User: The target is a HIT domain-containing protein.

Target sequence: MSQTYDQDNIFAKLLRNEIPSIRVYEDDDVVAFMDVMPQTTGHTLVVPKKASRNILDADPQILEATIKIVQKIAKAIKKAFNAEGITILQFNEKSGGQTVFHLHFHVMPRFEGDKLLAHNDTMETSENLEKAAQKIREAL

Starting nanobody, numbered sequentially along the chain: QLQLVESGGGLVQAGGSMRLSCAASGSIKNYVMGWHRQAPGKQRELVAAILVDLTRYDDSVKGRFTISRDNTKNTVYLQMNSLKVEDTAVYYCARSDYRGDGEVYWGQGTQVTVSS

Backbone model:
């Protein structure tokens, strides 16, 4: 049985502008913003505005709109950071690794020999986040 | 369990200033901290939030209120200037987890009364 959607999850609050964010892209359907606990410099979240818990309950048309923006952000990040690779992650339910129950895609630049942190619980400075965001915006 | 204790409320004349404090019994460093208020007969509403050093304010308080934090004292502040009668409310401190299910801890509230 699918789990319900909690309107007070942190990304729902962010979408309502109840929590500050550093946005790099926004249209009617999708927003992209910096993860403030980045696993790599440039770690970006791509989030559809329509409420869905994860891929299992998402509107297919919203998924189509969202994946186009995921691609756009991935290309921009690769260019902005001279990345050798890109990791894209999307988790579904706790056992699948999901911790925030609003559909979102992680997009991260990768380099040979780097190690992706399984979990980062240290906030990055707003100065560094804004510098990274500006590089991404310029590469869109 | 985390406890949040607000202080600094009271009676103030319109146009005056007041500073609220919120002392946390645990770390606030990696959390969203916020102030909300509830006037009689109204729903609790966001006043200000702080994440890292990024701030967000309700339009009704922009330019008049400033949220800040001292992570070493686990304390959040709300500086309220140019107070208006419509700012009268119980002010609540909140801590939200940036990760996980977004659980919110609330303080007990402190009364702010702005007299004309």
């Amino acid at each position: 049985m699918s789990q319900t959607y909690d309107q007070d999850n942190i990304f729902a609050k962010l979408l309502r502008n109840e929590i500050p964010s550093i946005r790099v892209y926004e249209d009617d359907d999708v927003v992209a913003f910096m993860d403030v606990m980045p696993q790599t410099t440039g770690h970006t979240l791509v989030v559809p505005k329509k409420a869905s818990r994860n891929i299992l309950d998402a509107d297919p048309q919203i998924l189509e709109a969202t994946i186009k923006i995921v691609q756009k952000i991935a290309k921009a990040i690769k260019k902005a950071f001279n990345a050798e690779g890109i990791t894209i992650l999307q988790f579904n339910e706790k056992s699948g690794g999901q911790t925030v129950f609003h559909l979102h895609f992680h997009v991260m630049p990768r380099f040979e020999g780097d190690k992706l942190l399984a979990h980062n619980d240290t906030m990055e400075t707003s100065e560094n986040l804004e510098k990274a965001a500006q590089k991404i915006r310029e590469a869109l | 369990q985390l406890q949040l204790v607000e202080s600094g409320g009271g009676l103030v004349q319109a146009g005056g200033s007041m500073r609220l404090s919120c002392a946390a019994s645990g770390s606030i460093k990696n959390y969203v901290m916020g102030w909300h208020r509830q006037a009689p007969g109204k729903q609790r509403e966001l006043v200000a939030a702080i994440l890292v050093d990024l701030t967000r304010y309700d339009d009704s308080v922009k330019g008049r209120f400033t949220i800040s934090r001292d992570n070493t004292k686990n304390t959040v502040y709300l500086q309220m200037n140019s107070l208006k009668v419509e700012d009268t409310a119980v002010y609540y401190c909140a801590r939200s987890d940036y990760r996980g299910d977004g659980e919110v801890y609330w303080g007990q509230g402190t009364q702010v009364t702005v007299s004309s």

Model: Every structure and outcome here is a computed prediction, with nothing measured in a lab.

User: The first mutant changes the binder's Y to Q at position 98. Where does it stand against the start?

Model: Y98, in CDR3, rests against the target's V36, M37 and M123. The mutant falls far behind in predicted binding. It cannot be placed reliably on the target, probably because polar glutamine suits this hydrophobic patch poorly.

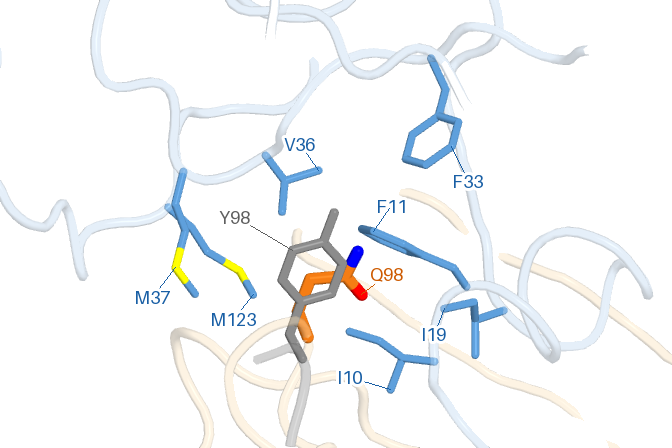
Y to Q at position 98, with the old side chain gray, the new one orange and target residues, including V36, M37 and M123, blue. Dashes in these pictures mark polar contacts in a single prediction; the text follows the consensus of the predictions, so the two can differ.

User: How does Y to R at position 31 look?

Model: Y31, in CDR1, only grazes the target's M123. The outlook is poor, with predicted binding deteriorating. Arginine grazes the same residue, so the contacts do not explain the loss.

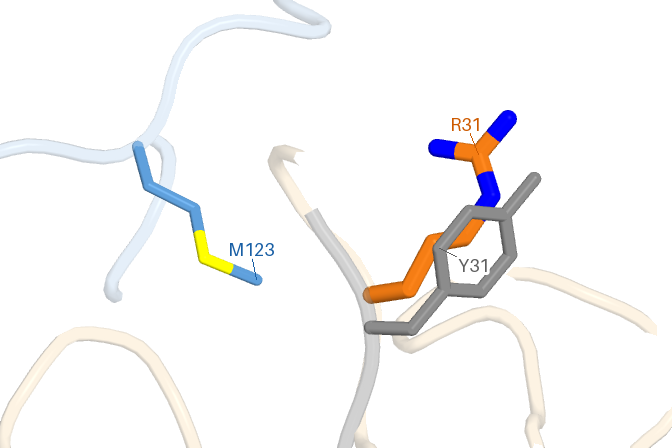
Y to R at position 31, beside target M123.

User: What is the impact of L to Y at position 51, G to R at 100 and D to G at 101?

Model: L51, in CDR2, nestles against target P20, V36 and M123. In CDR3, G100 brushes target T99 and V100, and D101 brushes T99. The predicted impact is strongly negative, and no dependable binding arrangement emerges. Tyrosine may crowd the leucine's site, but any of the changes could be responsible.

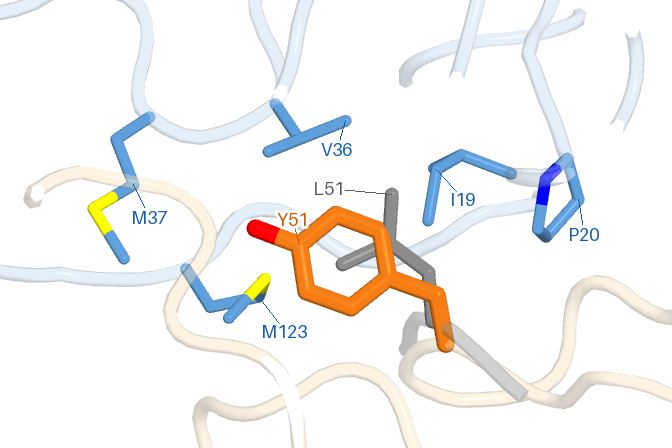
L to Y at position 51, near target P20, V36 and M123.

User: Where does a mutant with K to A at position 29, L to D at 51 and S to W at 96 stand?

Model: L51 has those same nonpolar partners, while K29 in CDR1 skims target M123 and S96 in CDR3 skims target I10 and K13. Predicted binding is far behind the start, which remains the current lead. The mutant's placement is uncertain. Burying aspartate among nonpolar residues is a plausible cost, though it is not tested alone.

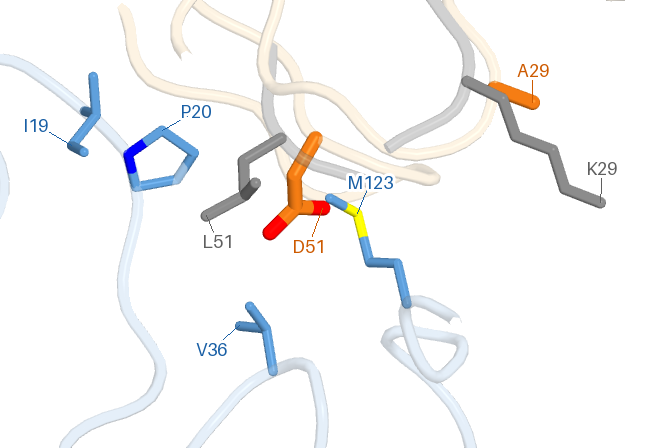
L to D at position 51 and K to A at 29, with target I19, P20, V36 and M123.

User: How does S to E at position 96 look?

Model: The short serine hardly reaches target I10 and K13. The change is very promising: predicted binding improves greatly, and this becomes the current lead. E96 lies against both residues and forms a salt bridge with K13, so its reach and negative charge probably both help. Elsewhere, binder R56 gains contact with target E18, and the backbone of binder R99 hydrogen-bonds to target T99.

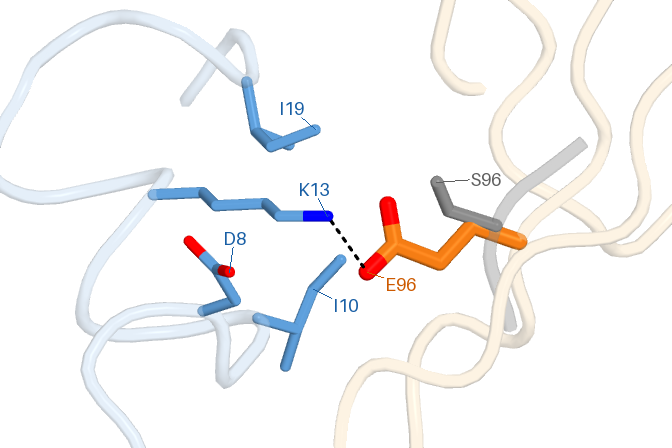
S to E at position 96, near target I10 and K13.

User: How would you describe the impact of T to S at position 55?

Model: T55, in CDR2, makes only glancing contact with target P20. The predicted impact is most likely negligible, and the change is not kept. Serine sits much the same way, suggesting that threonine's methyl group contributes little.

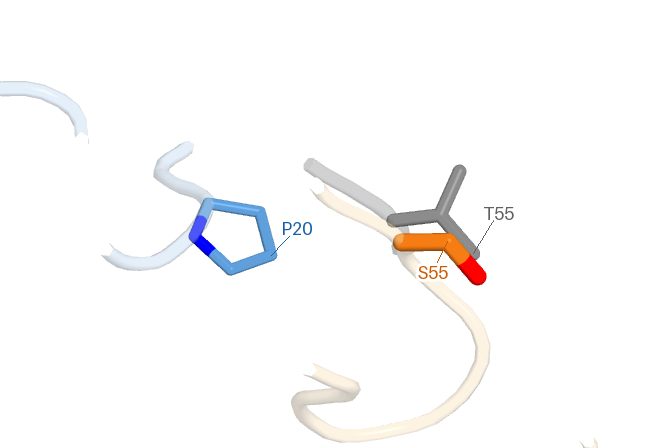
T to S at position 55, beside target P20.

User: Where does N to L at position 30 stand against the current lead?

Model: N30, in CDR1, hydrogen-bonds to the backbone of target D121 and M123 and leans on T122 and M123. The mutant is predicted to fall behind. Leucine touches target M37 and D121, and binder V52 loses contact with target S126. The likely cost is that leucine's side chain cannot form hydrogen bonds.

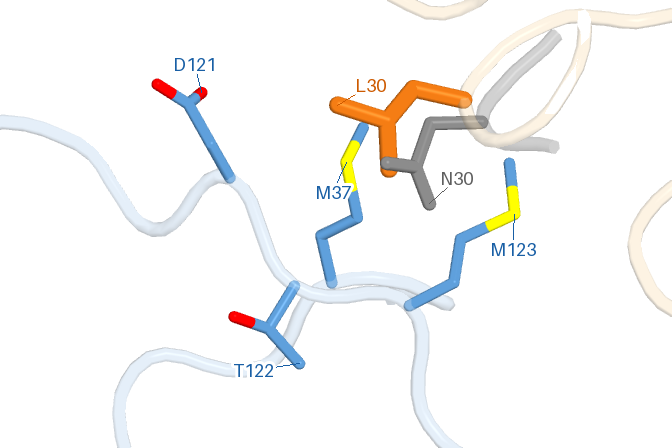
N to L at position 30, with target M37, D121, T122 and M123.

User: How do Y to F at position 31, D to L at 53 and R to H at 99 look together?

Model: Y31 grazes target M123, and D53 in CDR2 hydrogen-bonds to target S126. R99, in CDR3, forms a salt bridge with target D35, rests on M37 and bonds to the backbone of M37 and N120. The result is very poor, with predicted binding deteriorating sharply.

F31 still grazes M123, and L53 bonds to S126 only through its backbone. H99 keeps the M37 packing and backbone bond to target T99, but loses arginine's other links. Binder L54, R56 and Y98 also shed contacts. Lost polar interactions probably matter, though no single change can be blamed.

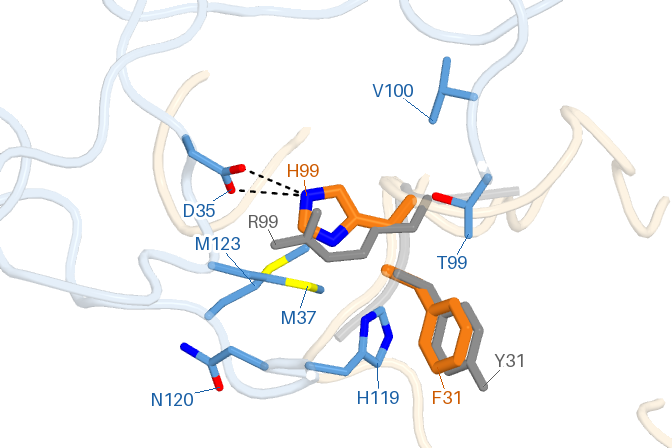
R to H at position 99 and Y to F at 31, near target D35, M37, N120 and M123.

User: What is the impact of N to M at position 30, T to F at 55 and G to K at 102?

Model: N30 bonds to the target backbone, T55 skims target P20, and G102 in CDR3 skims target D8. The predicted impact is most likely negative. M30 lies along target D121 to M123 without hydrogen bonds, F55 stays peripheral, and K102 finds no stable partner. Binder L54 gains contact with target S21. The result echoes leucine at 30, although the other changes may contribute.

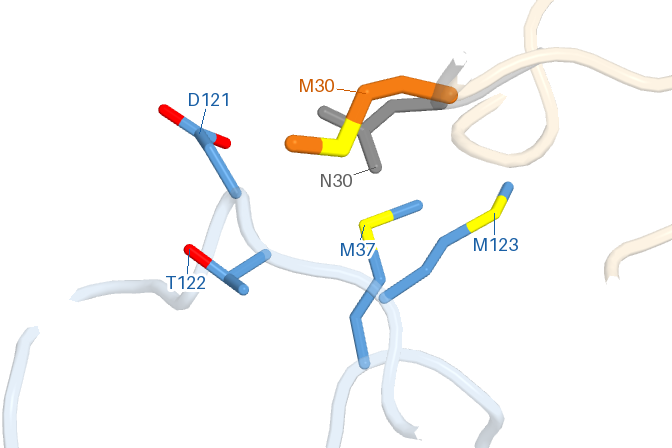
N to M at position 30, with target M37, D121, T122 and M123.

User: Where does a mutant with Y to K at position 31, V to I at 52 and V to T at 104 stand?

Model: V52, in CDR2, contacts target V36, M123, T125 and S126. Y31 brushes target M123, and V104 in CDR3 brushes target K13. Predicted binding is about level with the current lead, which stays. K31 remains marginal, I52 keeps V36 and M123, and T104 hydrogen-bonds to K13, while binder R99 loses its bond to target T99. Gains and losses may cancel.

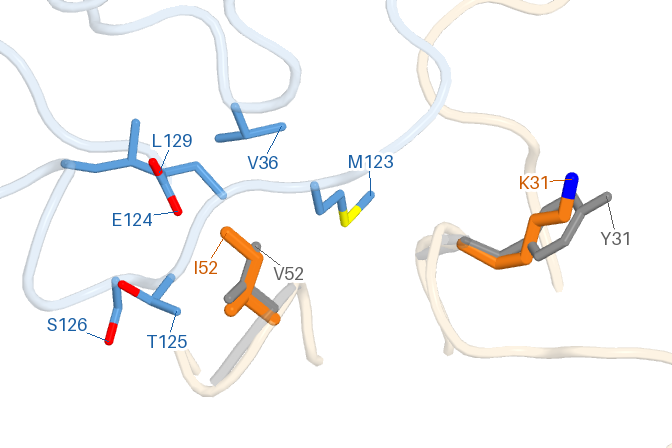
V to I at position 52 and Y to K at 31, near target V36, M123, T125 and S126.

User: How do D to S at position 53, L to M at 54 and R to Y at 56 look?

Model: All are in CDR2. D53 bonds to target S126, and L54 sits against target P20, I22 and S126. R56 lies along target N17, E18 and P20, bonding to the N17 backbone. The outlook is poor, with weaker predicted binding. S53 still bonds to S126, M54 trades S126 for target S21, and Y56 loses the hydrogen bond and E18. Binder Y98 also leaves target M37. Poorer packing could explain it, but the effects cannot be separated.

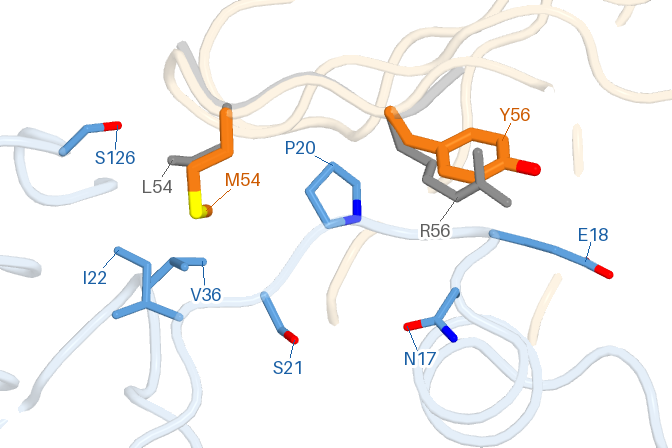
L to M at position 54 and R to Y at 56, near target N17, E18, P20, S21 and I22.

User: What is the impact of R to V at position 56?

Model: R56 has that bond to the target's N17 backbone and touches N17, E18 and P20. The predicted impact is most likely positive, and V56 joins E96 in the current lead. Valine settles against target E18, I19 and P20. Compact nonpolar packing seems to be worth more here than the hydrogen bond.

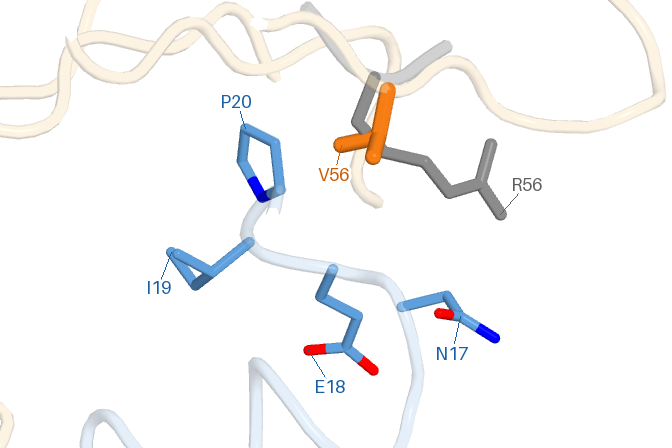
R to V at position 56, with target N17, E18, I19 and P20.

User: Where does V to Y at position 32 stand?

Model: V32, in CDR1, rests on target I19. The mutant is behind the current lead in predicted binding. Tyrosine keeps I19 and also reaches target I10, so the contacts alone do not explain the drop. The ring may be too bulky.

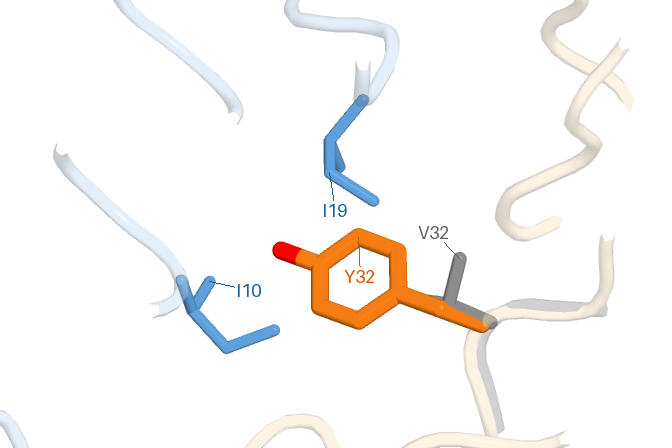
V to Y at position 32, with target I10 and I19.

User: How do V to T at position 52, R to L at 99 and G to Q at 102 look?

Model: V52 touches target V36, M123, T125 and S126, R99 has polar links to target D35, M37 and T99, and G102 has no consistent partner. The result is poor, as predicted binding declines. T52 keeps M123 and bonds to the backbone of target E124, while Q102 touches target I10 and bonds to its backbone. L99 retains only packing against M37. Losing arginine's links may outweigh the new bonds, though that change is not isolated.

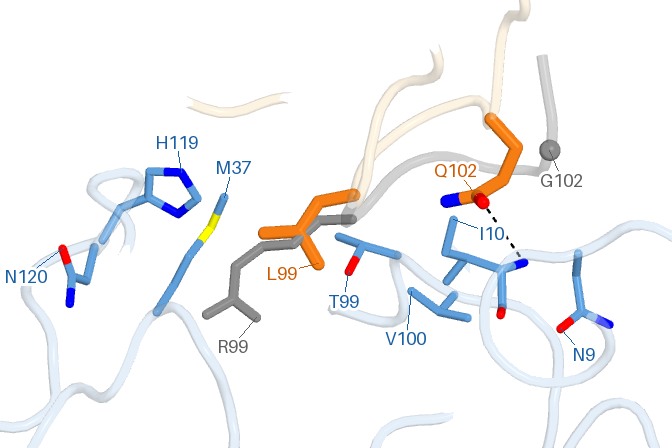
R to L at position 99 and G to Q at 102, near target I10, M37 and T99.

User: What is the impact of V to I at position 52, Y to I at 98 and G to D at 100?

Model: V52 has the same partners, Y98 lies against target V36 and M37, and G100 skims target I10, T99 and V100. The predicted impact is most likely positive, and all three changes enter the current lead.

I52 holds V36 and M123, I98 meets I10 and V36, and D100 stays marginal. Binder N30 gains target M37, binder D101 gains target N9, and binder R99 switches its salt bridge from target D35 to D121. Binder E96 loses packing against target K13 but keeps the salt bridge. Isoleucine at 98 preserves the hydrophobic character that glutamine lacks, which may help, but the credit belongs to the combination.

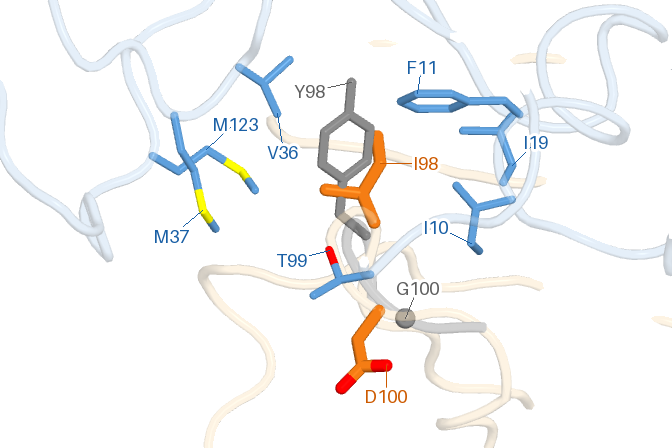
Y to I at position 98 and G to D at 100, near target I10, V36, M37 and T99.

User: Where does D to W at position 101 stand?

Model: D101 now touches target N9, V100 and F101, bonds to the backbone of I10 and F101, and pairs backbone to backbone with T99. Predicted binding falls behind the current lead. Tryptophan lies against target K94, Q98 and T99 instead, and neighbouring contacts shift, with binder I98 leaving target I10 and V36 for M37. The large ring probably cannot fit where aspartate makes its hydrogen bonds.

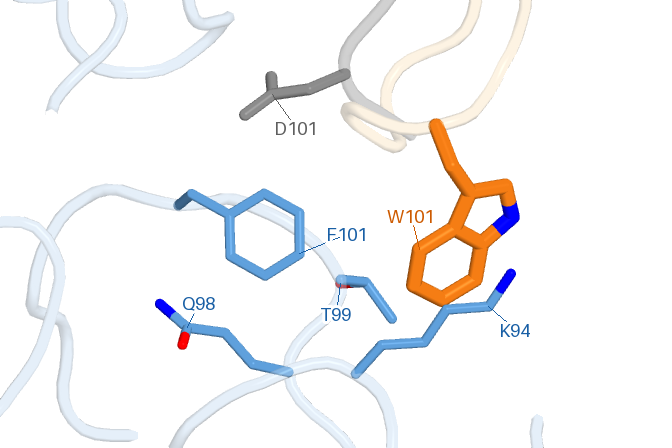
D to W at position 101, with the old binder laid onto the new pose, near target K94, Q98, T99 and F101.

User: How do A to K at position 49, L to I at 54 and D to I at 101 look?

Model: A49, in CDR2, brushes target E18 and P20, L54 contacts target P20, I22 and S126, and D101 makes those bonds to the target backbone. The outlook is very poor, with predicted binding dropping steeply. No trustworthy complex emerges. Losing aspartate's bonds or crowding position 49 could contribute, but the cause is unresolved.

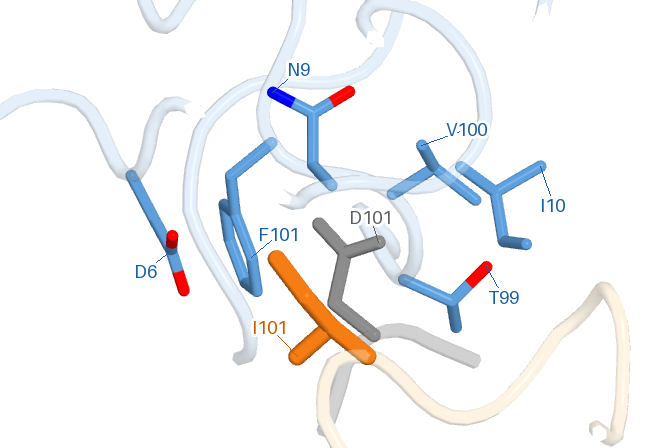
D to I at position 101, near target N9, I10, T99, V100 and F101.

User: Which design ranks highest, and what does this target want from a binder?

Model: The highest ranked carries V to I at position 52, R to V at 56, S to E at 96, Y to I at 98 and G to D at 100. It is predicted to bind far better than the start, with a confidently modelled interface.

Its sequence: QLQLVESGGGLVQAGGSMRLSCAASGSIKNYVMGWHRQAPGKQRELVAAILIDLTVYDDSVKGRFTISRDNTKNTVYLQMNSLKVEDTAVYYCAREDIRDDGEVYWGQGTQVTVSS

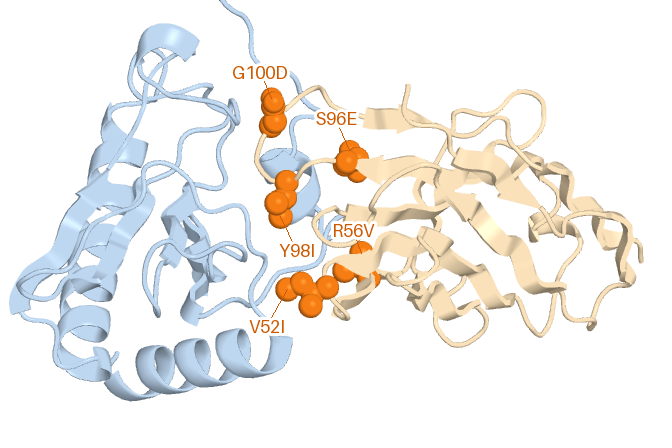
The whole final complex, with the target pale blue, the binder pale orange and side chains that differ from the start as orange spheres.

The predictions favor moderately sized nonpolar side chains over the target's I10, I19, P20, I22, V36 and M123, supplied by binder V32, L51, I52, L54, V56 and I98. Around these they favor specific polar partners: glutamate at 96 for target K13, and asparagine at 30 and aspartate at 101 for the target backbone. Arginine at 99, reaching target H119, N120 and D121, also seems worth keeping, though its support, like that for positions 51, 52 and 54, comes from combined changes.

They disfavor glutamine at 98, arginine at 31, large rings at 32 or 101, and nonpolar replacements for the side chains that hydrogen-bond to the target backbone.